# A nanobody against Stygiolobus Gar1

The target is Gar1, a protein of the H/ACA RNA-protein complex, from Stygiolobus. The binder is a nanobody of 112 residues, numbered sequentially along the chain rather than by an antibody scheme.

Target sequence: MTKIRLLETGNFYKISLGNKWLLEGKREIDYSKYNYIGKIIVTESGKRIAKVLDIIGNVNRPFILAEPLTNEKPTGKLFIEIVERKKGGRRK

Starting design: EVQLVESGGGLVQAGGSLRLSCVASGIDVELTFMAWYRQPPGNERDWVATIVDTIIAYADSVKGRFTVSRDNAKNTLYLQMNSLEPEDTATYYCWDLINDIWGQGTLVTVSS

The predicted pose of the binder on its target:
């Protein structure tokens, strides 16, 4: 059984080296508690727009480095999509 | 197999209210990213509202007038629409992001 949780990021900050996106993180979030690398970034409307490459910066000003999946620059609130399994989902 | 079925559309006067329902099967609405979209006549689908986990979000054009909710026991998503305007006239769809499944839609017509 799959559960979806969204973790809000901060604002889009800038386009970085190699045409990557840099998003502000939330200082209230301890990004070291989970592996966010490879997770998808979605908009409020459910558009999948980027993939997390790394969490960088420091605890007081974290940033999320992301690979864009679309040509459209993000506006509005953005979220890391966290897909969780509530129980053993392997059936093969 | 995932199936979404909208209902509750109809003709309503401006200023009125309607409640739309989206009954889901094959998924658990509590556990997935659910959204309402609408397609005005002759236009593209526009995002209306999202409910996922503890997050609820609305398009600016409906904020304060529309409320999305879900009844997990009935596996049903709702859209309460108040203070309806003629510009709200559209076919309303529910959507499941995980499976990329849409319902058939329910028509809402708001007369002046």
């Amino acid at each position: 059984m799959t559960k979806i949780r969204l973790l809000e990021t901060g604002n889009f900050y800038k386009i970085s080296l190699g045409n990557k996106w840099l998003l502000e993180g939330k200082r209230e979030i301890d990004y070291s508690k989970y592996n966010y690398i490879g997770k998808i970034i979605v908009t409020e409307s459910g558009k999948r727009i980027a993939k997390v490459l790394d969490i960088i910066g420091n605890v007081n000003r974290p940033f999320i480095l992301a690979e864009p999946l679309t040509n459209e620059k993000p506006t509005g609130k953005l979220f890391i999509e966290i897909v969780e399994r509530k129980k053993g989902g392997r059936r093969k | 197999e995932v199936q979404l079925v909208e209902s509750g559309g109809g003709l309503v006067q401006a200023g009125g209210s309607l409640r739309l329902s989206c009954v889901a099967s094959g998924i658990d609405v509590e556990l997935t990213f659910m959204a309402w979209y609408r397609q005005p006549p002759g236009n593209e689908r526009d995002w209306v509202a999202t409910i996922v986990d503890t997050i609820i979000a609305y398009a600016d054009s409906v904020k304060g007038r529309f409320t999305v909710s879900r009844d997990n026991a009935k596996n049903t998503l709702y859209l309460q629409m108040n203070s309806l305007e003629p510009e709200d006239t559209a076919t309303y769809y529910c959507w499941d992001l995980i499976n990329d499944i849409w319902g058939q839609g329910t028509l809402v017509t708001v007369s002046s």

All structures and binding changes here are computer predictions, not lab measurements.

The starting design sits across the target's N-terminal strand, M1 to L6, and its loop at E44, S45 and G46. Binder L31 pairs backbone to backbone with target I4, while binder V52, I55 and I98 cover the strand's hydrophobic side chains. At the loop, binder Y37 and T50 hydrogen-bond to the backbone, and W47, A57, W95 and L97 pack around it. Binder F33 spans both regions.

Each variant is built on the baseline, the best design so far, and compared with it.

## CDR1 and CDR2 across the strand and loop

F33L, in CDR1, makes predicted binding much weaker. In the baseline, F33 rests against target L6, S45 and G46, but the leucine variant has no reliable docked arrangement. One inference is that, with these neighbors, the smaller side chain leaves too little contact between strand and loop.

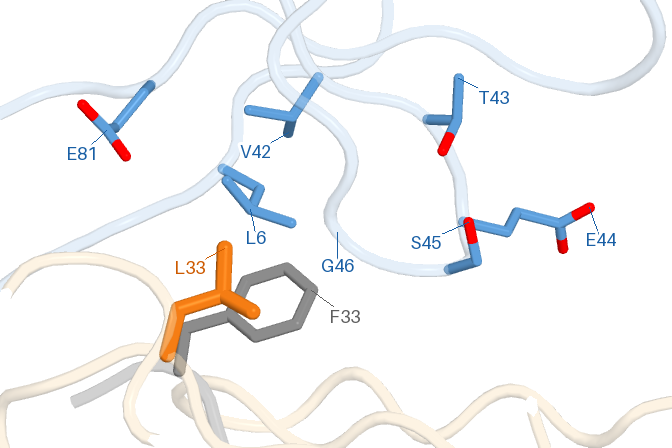
F33L near target L6, S45 and G46, with the old side chain gray, the new one orange and target residues blue. These views use one predicted model apiece and draw its polar contacts as dashes; a bond that most other predictions lack is treated as absent in the text.

T54D leaves the ranking about where it was. Neither threonine nor aspartate at this CDR2 position keeps a steady contact with the target, which probably explains why the added charge matters so little. The baseline retains T54.

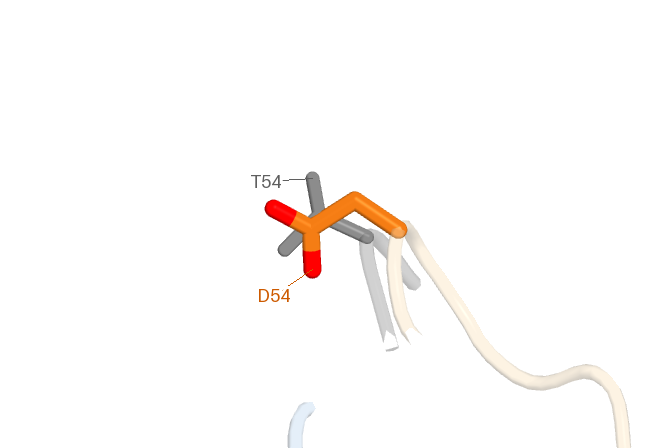
T54D, with no target residue close enough to be drawn.

Together, F33Y and A57R are expected to hurt badly. Binder F33 lay against target L6 and the loop, and A57 in CDR2 against target E44. Arginine might seem a natural partner for that glutamate, but the variant cannot be placed with confidence, and the loss cannot be assigned to either edit.

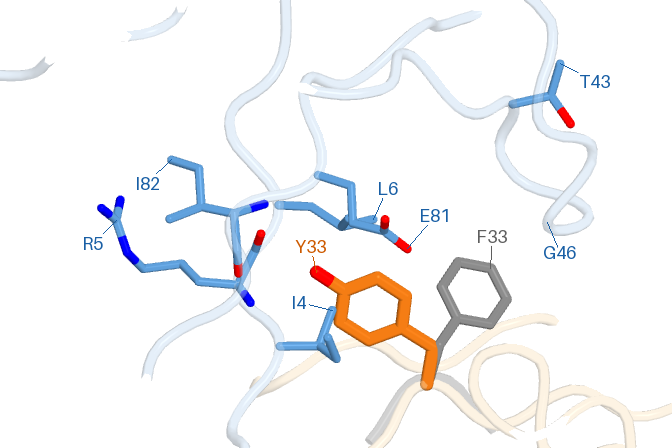
F33Y, with the variant laid onto the earlier design's pose near target I4, L6, T43 and G46.

With L31E and T50D, predicted affinity falls sharply. Binder L31 packed against target M1 and K3, and T50 hydrogen-bonded to the backbone of target E44. No dependable complex emerges. Replacing a hydrophobic contact with a charge could be costly, as could bringing an acid close to E44, but this pair does not separate the two.

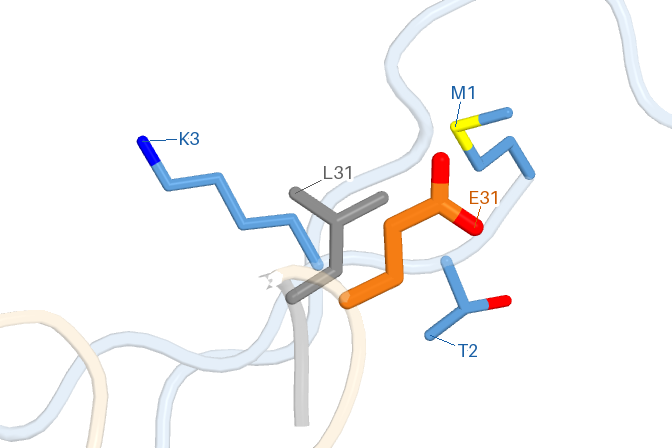
L31E, with the variant laid onto the earlier design's pose beside target M1, T2 and K3.

## CDR3 and neighboring position 33

I98L ranks better and becomes the baseline. Isoleucine at this CDR3 position touched target I4; leucine keeps that contact and also reaches T2. The two side chains have the same size and similar hydrophobicity, so the gain probably comes from shape, with leucine branching farther from the backbone.

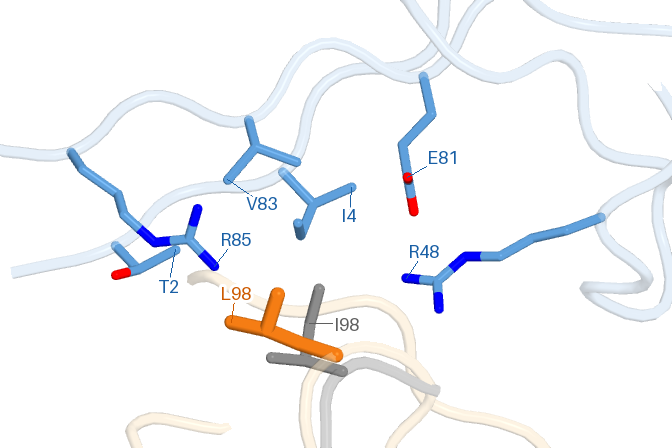
I98L beside target T2 and I4.

Predicted binding is far weaker with F33E, and the binder's position becomes uncertain. The phenylalanine lay on target L6, S45 and G46, which offer no positive charge to compensate a glutamate. Burying an acid there is a plausible cause.

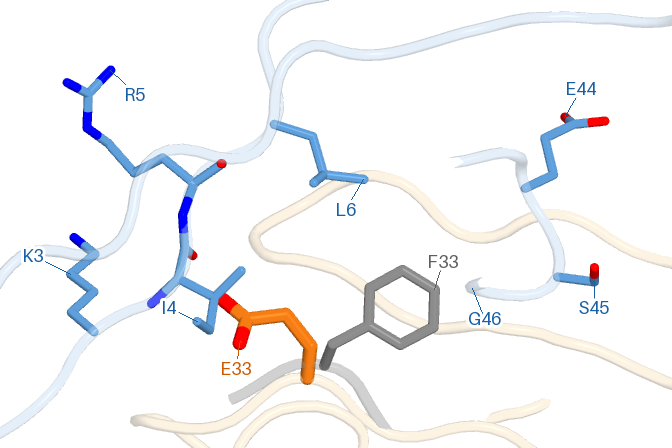
F33E, with the variant laid onto the earlier design's pose near target L6, E44, S45 and G46.

L97Y is expected to help greatly. Leucine here in CDR3 reached only target G46. Tyrosine spreads across V42, G46, R48 and E81 and forms a hydrogen bond to E81. The ring seems to supply a broad packing surface, with a polar tip suited to the charged residues beside it. The baseline now carries L97Y and I98L.

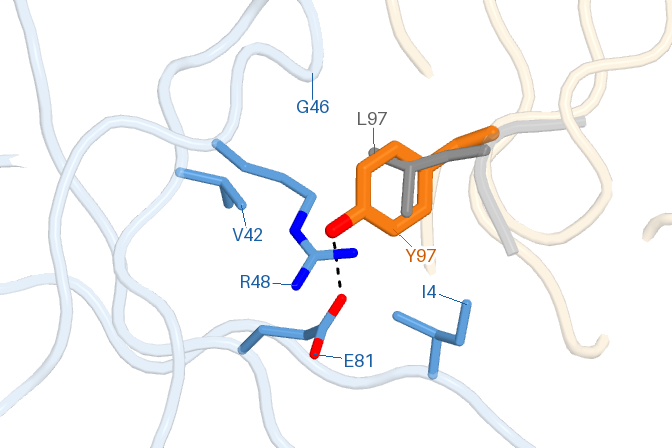
L97Y among target V42, G46, R48 and E81.

F33Y, this time alone, ranks worse. Tyrosine keeps the contacts with target L6, S45 and G46 and adds hydrogen bonds to the backbone of T43, E44 and G46, but it loses the I4 contact that F33 makes in this baseline. The new bonds may not repay the cost of burying a hydroxyl and giving up hydrophobic packing.

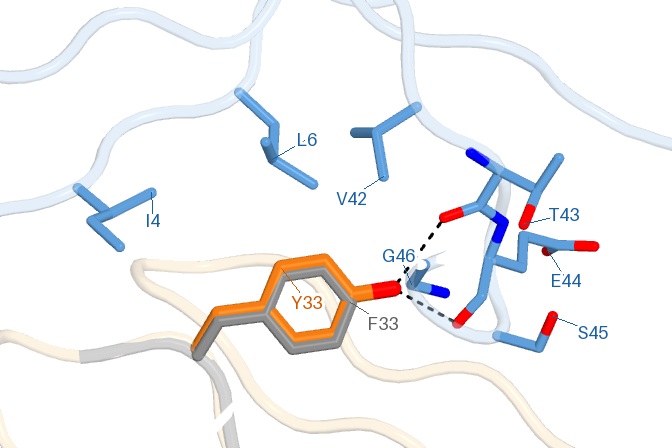
F33Y near target I4, L6 and the stretch from T43 to G46.

## Polar contacts in CDR2

T50K brings a steep fall in predicted affinity. Threonine hydrogen-bonded to the backbone of target E44, whereas the lysine variant has no trustworthy pose. Although its charge is opposite to that of E44, lysine is probably too long for a place where a short side chain meets the loop's backbone.

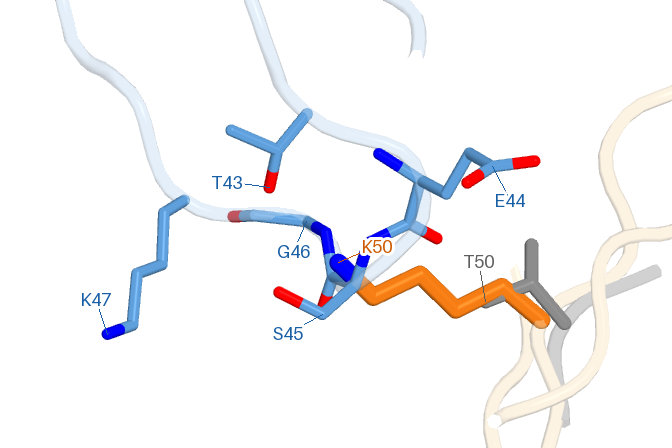
T50K, with the variant laid onto the earlier design's pose near target T43, E44 and S45.

D53T is expected to hurt. In the current baseline, binder D53 forms a salt bridge with target K3 and lies against R5. Threonine gives up both and only grazes I4. This suggests that the basic side of the strand favors an acidic partner.

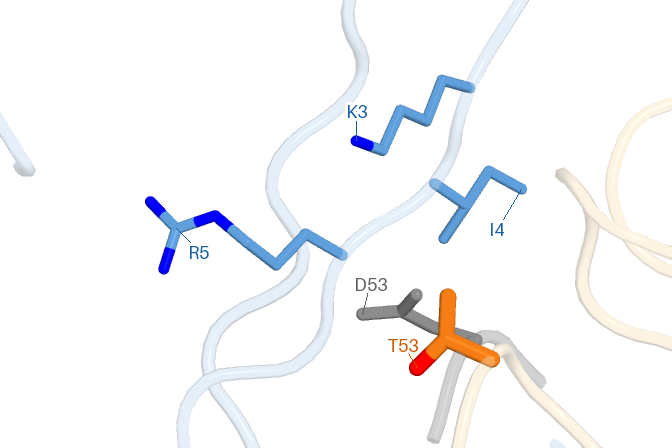
D53T beside target K3, I4 and R5.

## Packing in CDR3 and CDR2

Y97F ranks far worse. Phenylalanine still covers target V42, G46, R48 and E81, and a backbone hydrogen bond to R48 appears, but the hydrogen bond to E81 is gone. Since the edit removes only the hydroxyl, that group appears to matter greatly, probably by giving the glutamate a polar partner.

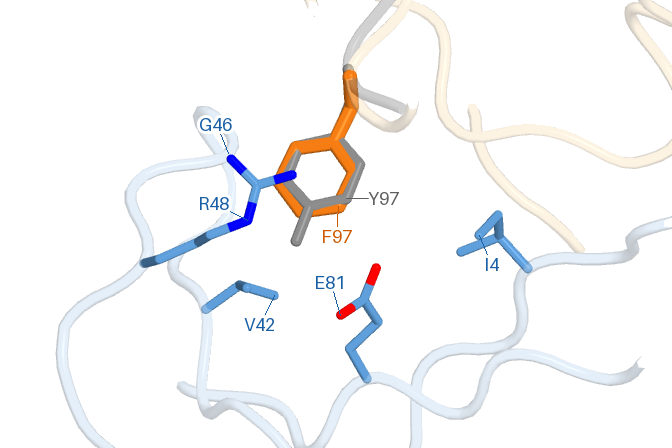
Y97F against target V42, G46, R48 and E81.

Predicted binding is essentially unchanged by I55L. Isoleucine in CDR2 touched target L6 and F79, while leucine keeps only F79. The L6 contact from this position seems dispensable, perhaps because binder F33 and V52 also cover that residue. I55 stays in the baseline.

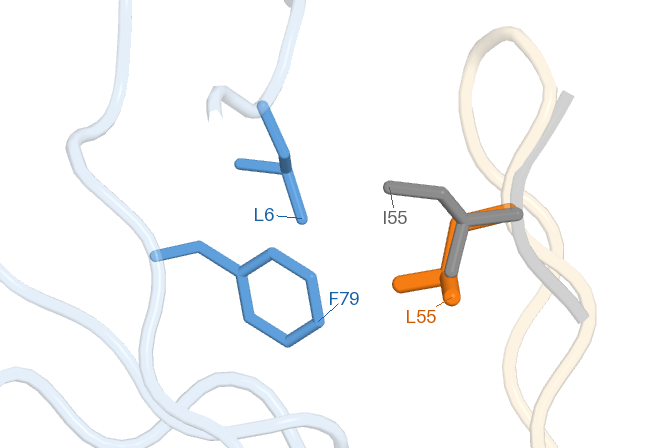
I55L beside target L6 and F79.

With Y97I, predicted affinity drops a long way. Isoleucine touches only target G46, giving up tyrosine's packing on V42, R48 and E81 and its hydrogen bond. Nearby, binder F33 trades target S45 for V42, and binder W95 loses G46. Like the original leucine, isoleucine appears to lack both the reach and the polar tip for this patch.

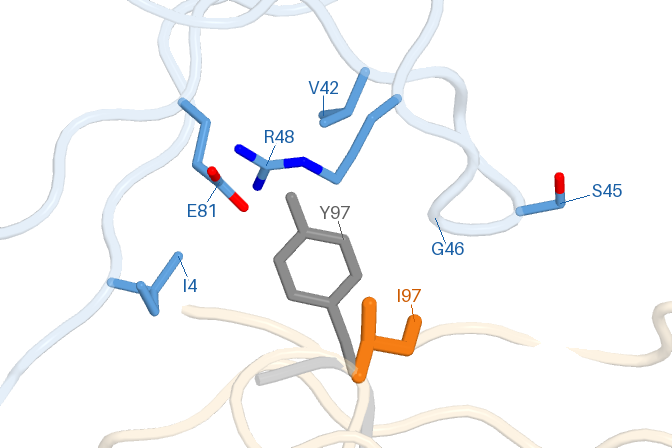
Y97I near target V42, G46, R48 and E81.

V52Q makes predicted binding much weaker. Valine in CDR2 packed on target I4 and L6. Glutamine retains L6, but exchanges the packing on I4 for a hydrogen bond to its backbone. A compact, nonpolar side chain likely suits this hydrophobic spot better than a longer amide does.

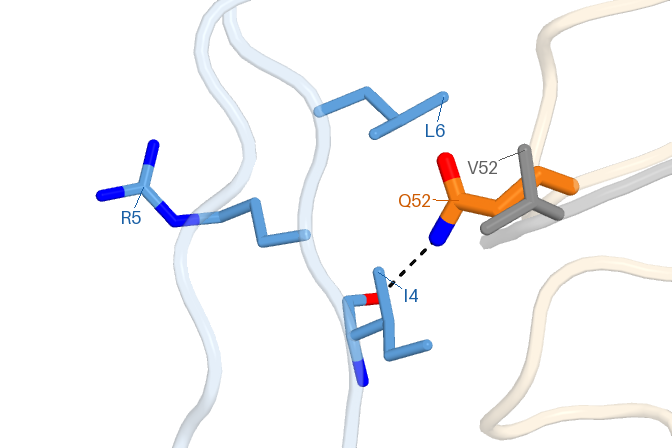
V52Q beside target I4, R5 and L6.

The CDR3 pair W95Q and L98V is expected to hurt severely. Binder W95 covered target G46, and L98 met T2 and I4; the variant cannot be docked convincingly. Both edits shrink a side chain and may strip away useful packing, but their separate effects are unknown.

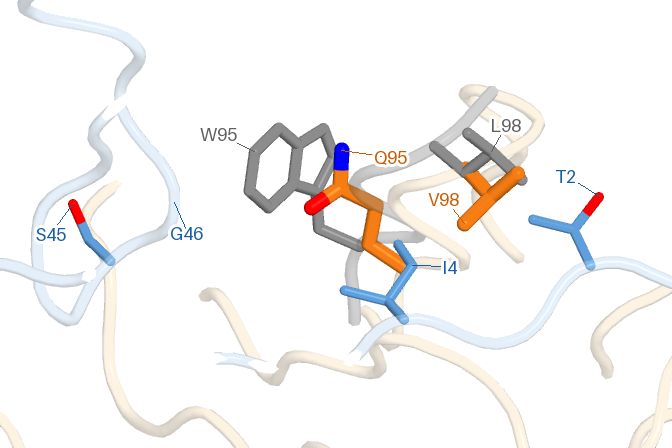
W95Q and L98V near target T2, I4, S45 and G46.

## CDR1 and CDR2 along the strand and toward F79

F33L combined with A57L ranks better, and both edits enter the baseline. L33 only brushes target I4, L6 and G46, where phenylalanine packed firmly, and it leaves S45. L57 keeps alanine's contact with target E44 and extends to F79, which binder I55 no longer touches.

F33L alone ranked far worse in the starting design. The added hydrophobic reach at 57, or the Y97 and L98 now present, may make the ring at 33 less necessary. No variant isolates A57L, so the gain belongs to the pair in this background.

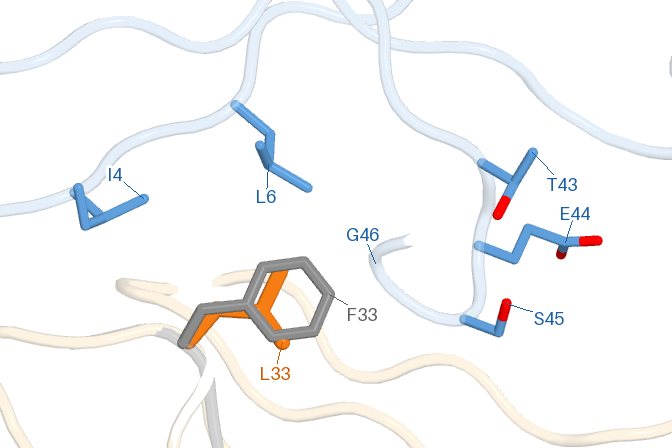
F33L near target I4, L6, S45 and G46.

D53E makes no appreciable difference to predicted affinity. Glutamate keeps the salt bridge to target K3, adds one to R5 and packs against both. The extra contacts bring no clear gain, so retaining the negative charge may matter more than its reach. The baseline keeps D53.

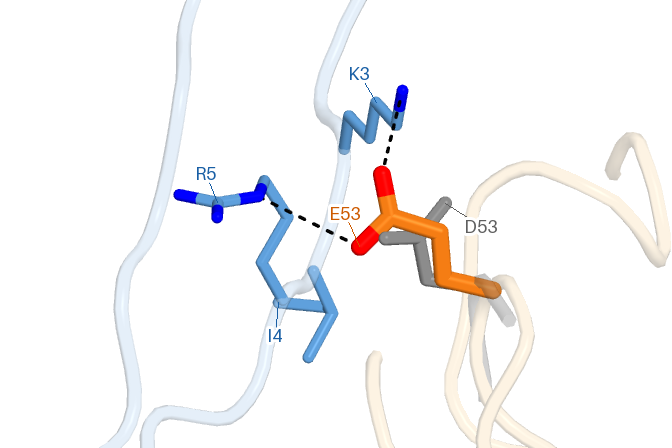
D53E beside target K3, I4 and R5.

For L31E with V52M, predicted binding is far weaker. E31 keeps the backbone pairing with target I4 and the contact with K3, but trades M1 for a salt bridge to K86. M52 packs on I4 and L6, as valine did. Elsewhere, binder D53 loses target K3 and R5, and binder I55 loses L6, while binder Y97 gains I4. These shifts suggest a disturbed fit along the strand, though neither edit can be singled out.

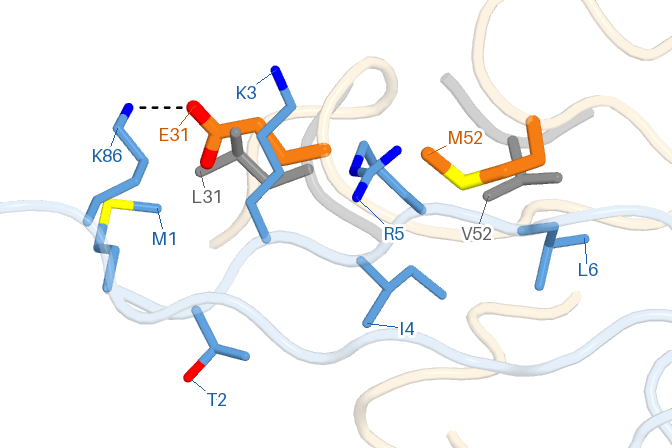
L31E and V52M near target M1, K3, I4, L6 and K86.

## What the target wants

The best design carries F33L, A57L, L97Y and I98L. It ranks far better than the start, and its interface is predicted with confidence.

Final design: EVQLVESGGGLVQAGGSLRLSCVASGIDVELTLMAWYRQPPGNERDWVATIVDTIILYADSVKGRFTVSRDNAKNTLYLQMNSLEPEDTATYYCWDYLNDIWGQGTLVTVSS

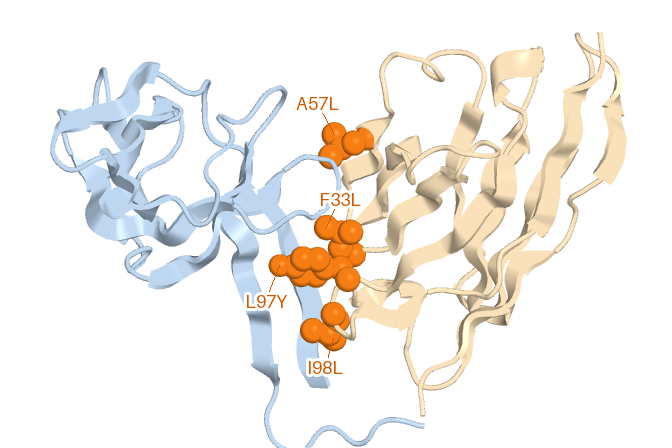
The whole final complex, with the target pale blue, the binder pale orange and side chains that differ from the start as orange spheres.

The predictions favor tyrosine at binder position 97 most clearly, with its ring across target V42, G46 and R48 and its hydroxyl available to E81. In the final model, it also hydrogen-bonds to R48. Leucine, isoleucine and even phenylalanine rank well below it.

Along the target's N-terminal strand, they favor hydrophobic cover for I4 and L6, with compact valine at binder 52 and leucine at 98, plus an acid at 53 facing target K3 and R5. Binder L31 supplies the backbone pairing, though it was never edited alone. Position 54 tolerates aspartate, and 55 tolerates leucine.

At the target's loop, the preferred design keeps short, polar T50 and the Y37, W47 and W95 contacts, of which Y37 and W47 are untested. Binder 33 does best when nonpolar: phenylalanine, or leucine in the design that also has L57 reaching target F79, Y97 and L98.

The predictions argue against glutamate or tyrosine at 33, lysine at 50, glutamine at 52 and loss of the charge at 53. An added hydrogen bond or salt bridge is not enough to expect stronger binding, especially when existing packing is lost with it.